The starting design is a 66-residue minibinder that sits against a DUF4145 domain-containing protein from Brevundimonas vesicularis, using its first strand, its helix and nearby loops. All structures and binding effects described here are predicted by computation rather than measured.

Target sequence: MQLTALSKEGYSVPNGKWTLAEFWPAASAPRVPEFLPQTVERSFVQGETNLGLHDHDEAAATMFRRALDLALKDRFPDLKGDLNKKIIKLAQDHVIPQSLADWAHEVRVIGNDGAHDLEGCTHEDAVAARDFVDAVLRYLFSLPGMIEARRLAD

Starting binder sequence: QHYRLRLRREGRSVIARVPMLPGIRSERFIFLLAAAAAERNPDGPAELPLPDGSRIPVHAEEVPDQ

Backbone model:
């Protein structure tokens, strides 16, 4: 069984892995993950802004990678190594699901390719980075933040 | 209350049910949870861990492909 059910180009891309055919009811969430540290949020927003501009995919991917790097430094300041090593360690320690770590390896601008050079970055590469980083940020910050906010309102 | 998703892989279909909890409102995130659950158990319950130590029960049911 493959643990790469998530797509590099988002949740609708058919490529022999799980694809989303139906979804009900419609979900409504802020486009930017909530409860982020200010520096992480700023970098993610810059990524989204660049992704919306023609021929700015390398810049977008750079900002999404930076948002993730800042997030991991904020949440896990004692964690060592480059981005890929940090993701592997978090999965080994059961902090994140292994499926998220497996996905990271399939996202070119995030994976364990020794060259994290963004030259030749396609729009598909930038979207894959956005979708991956969005998921990790929601897992690490947004979901716990919403749960705590609900408890405080009780 | 649950989000209901149909996931497909190589002619197989799975209906996943992801509970509506605070913070579980992003389609991309919900799809990720559903896919992770289907990988663990495509026909039955799966518990997905959260960073705070709690677990999300996600159920999957293999169904005829449409």
């Amino acid at each position: 069984m493959q643990l790469t059910a998530l797509s590099k180009e988002g949740y609708s891309v058919p490529n022999g892995k799980w694809t989303l055919a139906e979804f009900w009811p419609a979900a409504s969430a802020p486009r930017v993950p909530e409860f982020l540290p200010q520096t992480v949020e700023r970098s993610f927003v810059q990524g989204e802004t660049n992704l919306g501009l023609h021929d700015h995919d390398e810049a977008a991917a750079t900002m999404f990678r930076r948002a993730l790097d800042l997030a991991l430094k904020d949440r896990f300041p004692d964690l060592k190594g480059d981005l890929n090593k940090k993701i592997i360690k978090l999965a080994q320690d059961h902090v994140i699901p292994q499926s998220l770590a497996d996905w990271a390896h399939e996202v070119r601008v995030i994976g364990n390719d020794g060259a994290h050079d963004l030259e030749g970055c396609t729009h598909e590469d930038a979207v894959a980075a956005r979708d991956f980083v969005d998921a990790v940020l929601r897992y690490l910050f947004s979901l716990p933040g919403m749960i705590e906010a609900r408890r405080l309102a009780d | 209350q649950h989000y209901r998703l149909r996931l497909r892989r190589e002619g197989r279909s799975v209906i996943a049910r992801v509970p509506m909890l605070p913070g579980i409102r992003s389609e991309r995130f919900i799809f990720l949870l559903a896919a992770a659950a289907a990988e663990r158990n495509p026909d039955g319950p799966a518990e997905l861990p959260l960073p705070d130590g709690s677990r999300i029960p996600v159920h999957a049911e293999e169904v005829p492909d449409q």

The binder's first strand pairs with the target strand running from T19 to W24, through backbone hydrogen bonds from binder R4, R6 and R8. The binder's helix lies alongside, reaching from target D131 and Y139 to target W18. Mutations always refer to the binder, and each variant is compared with the parent sequence, the best design up to that point.

F29L is predicted to improve binding. At this helix position, phenylalanine lies against target Y139 and L143, whereas leucine keeps Y139 and meets target R138 instead of L143. The smaller, flexible side chain may fit more easily beside these residues while staying hydrophobic. F29L enters the parent sequence.

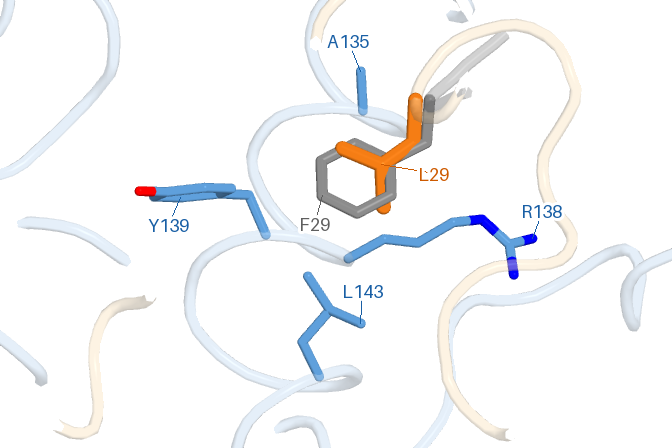
F29L near target A135, R138, Y139 and L143, with the old side chain gray, the new one orange and target residues blue. Each close-up shows one of several predicted models, with close polar atoms joined by dashes; only those that persist from model to model count as bonds in the text.

R6E/E27I is predicted to impair binding severely, and the variant cannot be placed reliably on the target. In the parent, binder R6 forms a salt bridge with target E22, and binder E27 hydrogen-bonds to the backbone of target A27. Glutamate at position 6 would turn attraction into repulsion within the strand pairing, a plausible cause, although E27I may contribute. Both mutations are discarded.

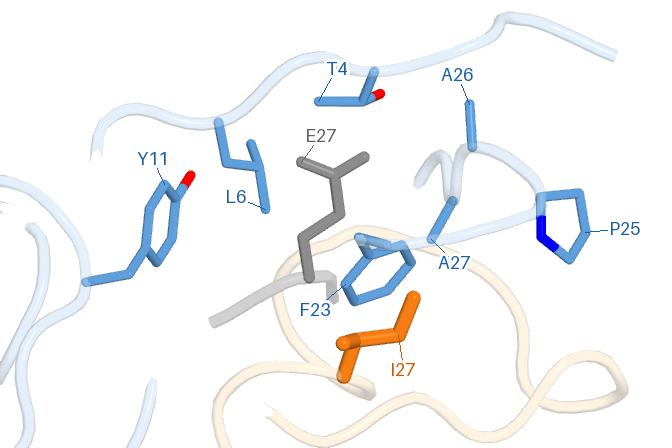
E27I superimposed on the parent's pose, near target Y11, F23 and A27.

With E27D, predicted binding is essentially unchanged. The shorter aspartate still touches target F23 but loses both the contact and the hydrogen bond with target A27, suggesting that this bond contributes little. The parent sequence keeps E27.

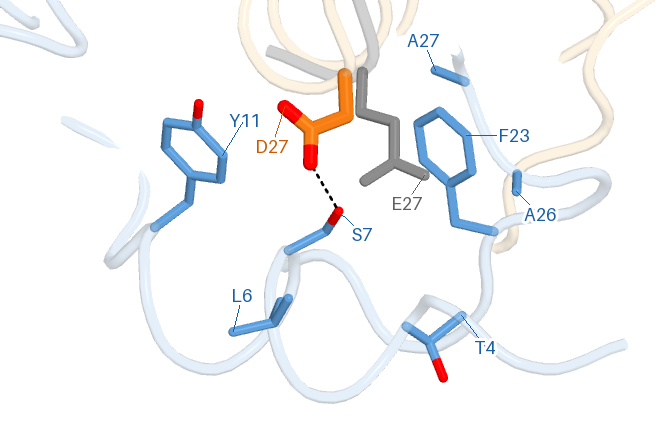
E27D beside target Y11, F23, A26 and A27.

E27P/S54R is predicted to boost binding. Proline gives up the glutamate's hydrogen bond, stays against target F23 and A27, and adds target L6. Its nonpolar ring suits these neighbors, and proline is often well accommodated at the start of a helix. In the binder's fourth strand, R54 grazes target I147, where serine made no lasting contact. The two effects cannot be separated, and both mutations are carried forward.

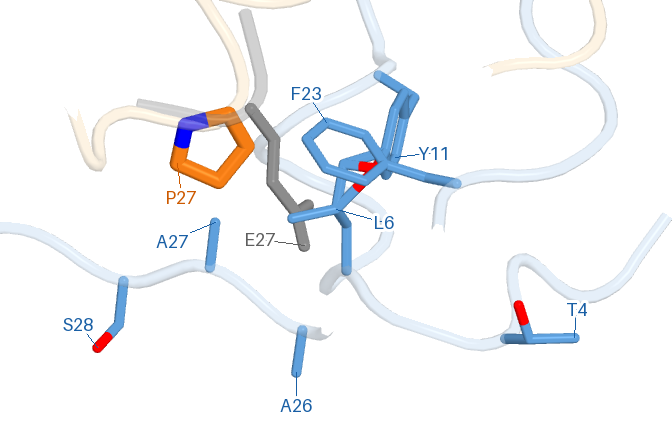
E27P among target L6, Y11, F23 and A27.

A large loss of binding is predicted for Y3M/L5Q, which yields no dependable model of the complex. In the parent's first strand, Y3 covers target F23, P25 and A27, while L5 rests on target L20 and F23. Removing the aromatic ring and placing a polar amide on this hydrophobic patch probably undermines the strand's seating. The parent sequence stands.

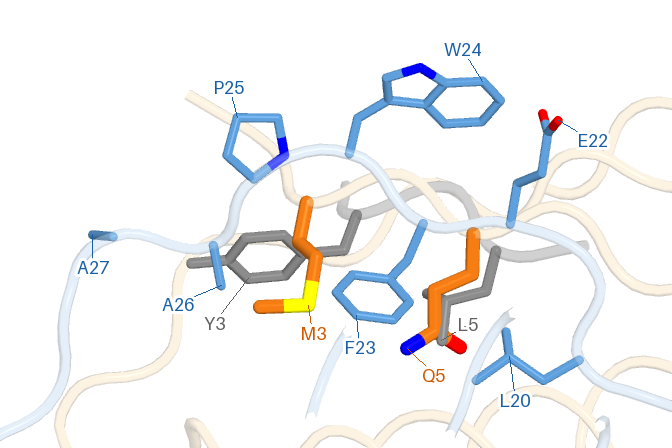
Y3M/L5Q facing target L20, F23, P25 and A27.

R28H/R54S is predicted to diminish binding. Binder R28, in the helix, forms salt bridges with target D131 and D134 despite the nearby positive charge of target R130. Histidine, shorter and mostly neutral, retains only contact and a hydrogen bond with D131. Weaker charge pairing may explain the result, but S54 also gives up the light touch on target I147. Neither mutation is kept.

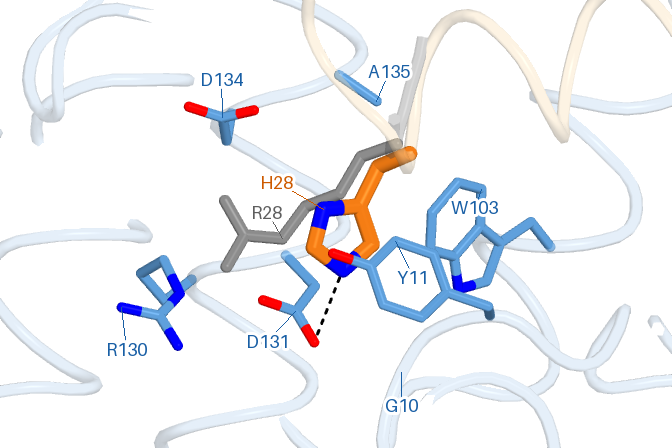
R28H near target R130, D131 and D134.

For I24L/A35V, the prediction is improved binding. Loop residue 24 contacts target L143 before and after, and helix residue 35 likewise stays on target W18, while binder L7 loses contact with target L20. Valine offers the tryptophan more nonpolar surface than alanine does, but the contacts do not clearly explain the gain. Both mutations join the parent sequence.

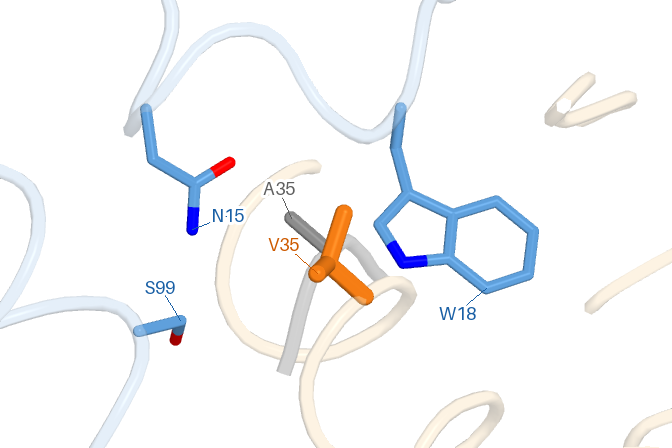
A35V beside target N15, W18 and S99.

R28E/R54S is predicted to impair binding. In the current parent, R28 lies against target Y11 and W103 and forms a salt bridge with target D131. Glutamate keeps W103 but turns toward target Q2 and L3, hydrogen-bonding to the L3 backbone, perhaps because D131 now repels it. Binder P27 also loses target Y11. S54 drops the contact with target I147 and removes a positive charge from beside target R151. The variant is set aside.

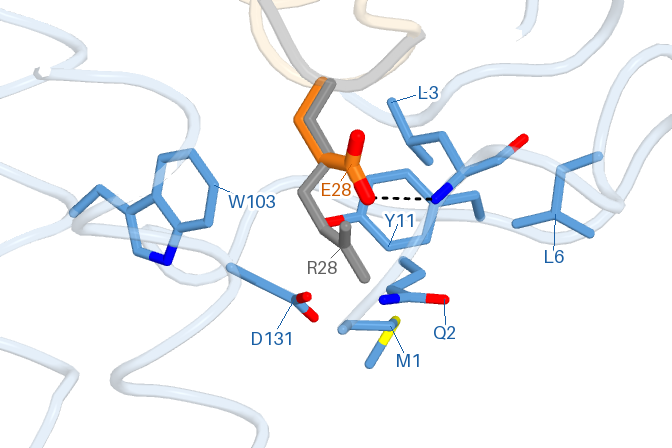
R28E with target Q2, L3, W103 and D131.

Binding is also predicted to diminish with R28H/V35A. Histidine touches target Y11 and D131, but the salt bridge and the contact with target W103 disappear. A35 remains on target W18, while binder E39 loses its packing there and binder L7 regains target L20. R54 is retained here, which strengthens the case that R28 matters, though V35A may share the cost. The parent sequence is unchanged.

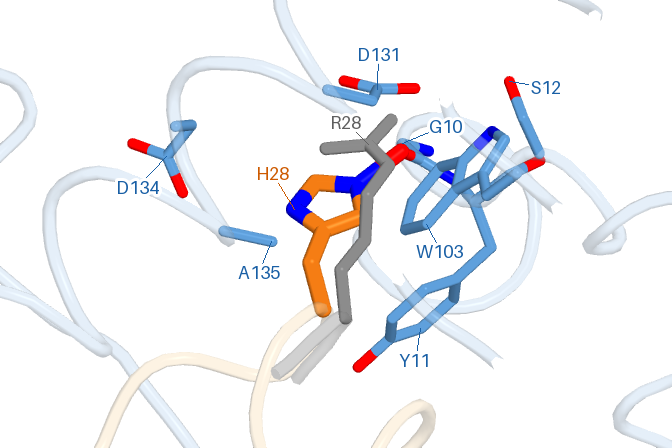
R28H near target Y11, W103 and D131.

Y3F is predicted to leave binding about the same. Phenylalanine covers target F23, P25 and A27 just as tyrosine does, so the hydroxyl appears dispensable as long as the ring remains. Y3 stays in the parent sequence.

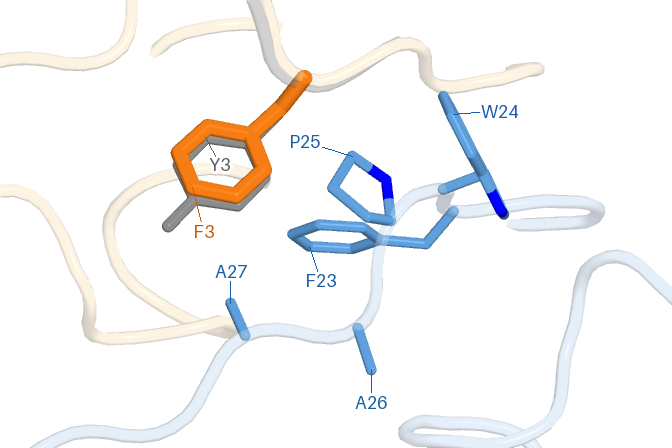
Y3F against target F23, P25 and A27.

The reversion L29F is predicted to impair binding. Phenylalanine adds target A135 and L143 to the leucine's contacts with target R138 and Y139. Elsewhere, binder V35 gains target V13 and binder R28 loses target W103. The bulkier ring may shift the helix unfavorably, so touching more residues need not mean a better fit. Leucine, now preferred in two backgrounds, is retained.

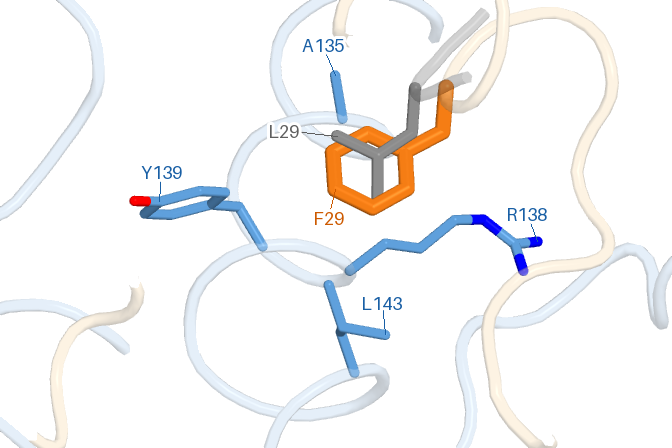
L29F among target A135, R138, Y139 and L143.

L21R/L24K is predicted to diminish binding sharply, leaving the binder's placement uncertain. Both parental leucines sit in the loop before the helix, with L24 against target L143 and L21 just brushing it. Two positive charges would be poorly suited to this hydrophobic surface, and either could also disturb the loop itself. Neither is adopted.

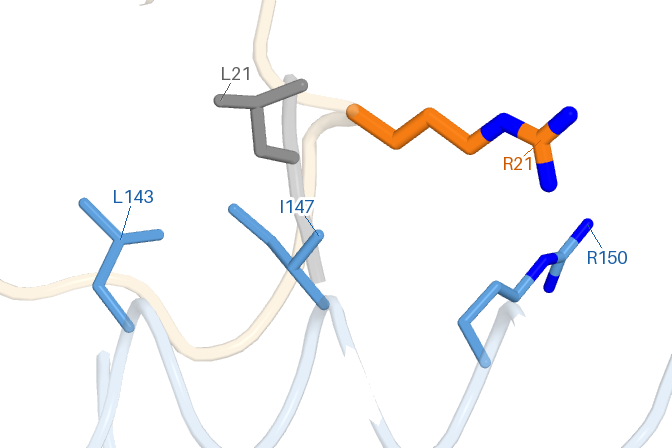
L21R superimposed on the parent's pose, near target L143, I147 and R150.

Impaired binding is predicted for R28D/P49L. Aspartate loses the arginine's packing and salt bridge and puts a negative charge beside target D131. In the binder's third strand, L49 loses the backbone hydrogen bond that P49 made to target Y139, and binder P51 also leaves that tyrosine. Either disruption could be responsible, and gains elsewhere, including binder P22 on target I147, apparently do not compensate. The parent sequence remains.

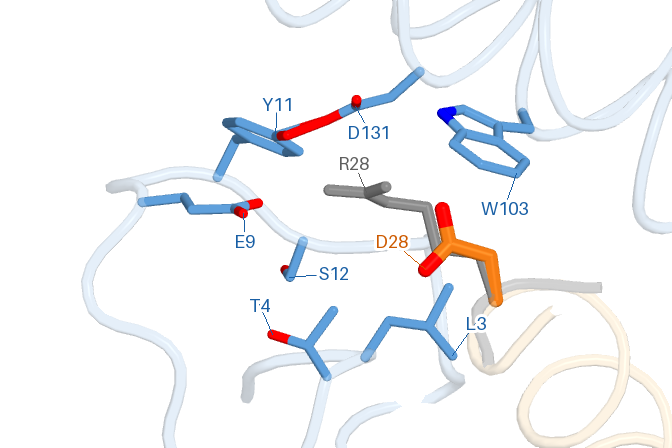
R28D near target Y11, W103 and D131.

Y3L/L5R is predicted to impair binding drastically, with no trustworthy docked arrangement. Position 3 loses the ring that covered target F23, P25 and A27, and position 5 brings a charge to target L20 and F23. As with Y3M/L5Q, this suggests that the patch needs hydrophobic cover, without showing which position matters more. Both mutations are rejected.

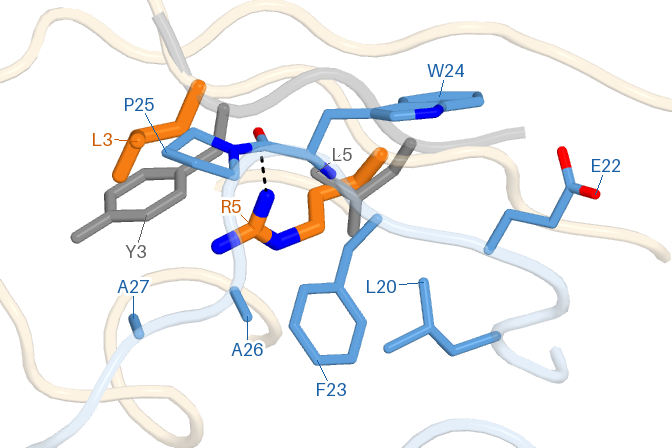
Y3L/L5R facing target L20, F23, P25 and A27.

L21F/R25L is predicted to diminish binding. F21 settles against target L143 and I147, which leucine hardly reached. L25 also moves to L143, abandoning the arginine's backbone hydrogen bond with target S28 and its contacts with target A29 and P30. Binder L24 gains target R138 and M146, but binder R28 loses its salt bridge with target D131. The rearranged loop seems to give up more in polar interactions than it gains in packing, and the variant is dropped.

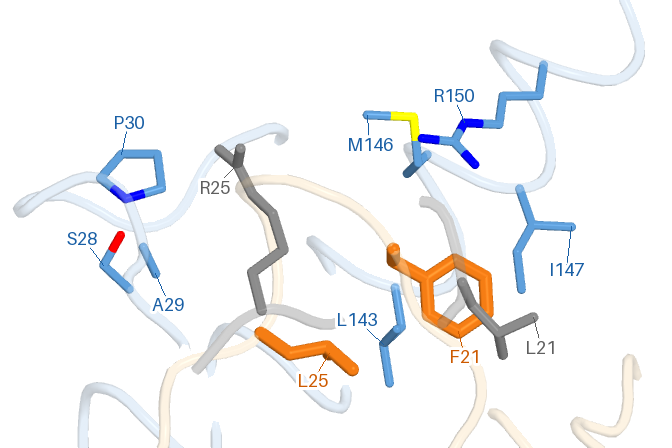
L21F/R25L with target S28, A29, P30, L143 and I147.

L21I/F31G is predicted to boost binding. Isoleucine makes fuller contact with target L143 than leucine did. In the helix, glycine gives up the phenylalanine's packing on target V13, T19 and L20, only skimming target V13 and P14. Binder V35 gains V13, while binder R28 and L32 lose target W103. Removing the ring may let the helix settle differently, but glycine usually destabilizes helices, and neither mutation can be credited alone. Both are kept.

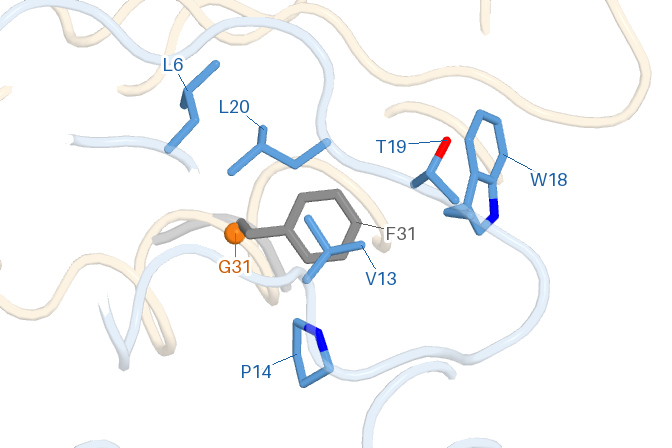
F31G near target V13, P14, T19 and L20.

The best design overall carries L21I/I24L/E27P/F29L/F31G/A35V/S54R and is predicted to bind much more strongly than the starting design, with a confidently modelled interface.

Final binder sequence: QHYRLRLRREGRSVIARVPMIPGLRSPRLIGLLAVAAAERNPDGPAELPLPDGRRIPVHAEEVPDQ

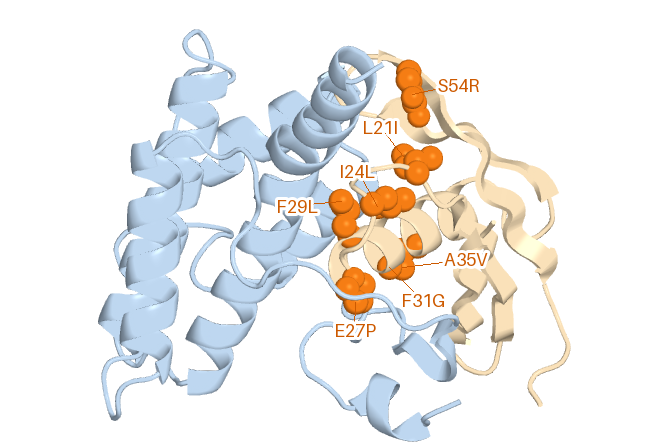
The whole final complex, with the target pale blue, the binder pale orange and side chains that differ from the start as orange spheres.

Against this target, the predictions favor a binder strand paired with target T19 to W24, with an aromatic residue at position 3 and leucine at position 5 covering the patch around target F23. Binder R4 and R6 complement target E22. In the helix, they favor arginine at position 28 for target D131 and D134, and leucine over phenylalanine at position 29 beside target R138 and Y139. Proline at 27, glycine at 31 and valine at 35, on target W18, are favored only as parts of paired mutations. The preferred loop keeps aliphatic residues at 21 and 24, with I21 on target L143 and R25 holding target S28 and E34, while binder P49 and P51 engage target Y139. The predictions argue against polar or charged side chains at positions 5, 21 and 24, acids at positions 6 and 28, and extra hydrophobic contact gained at the expense of backbone hydrogen bonds or salt bridges.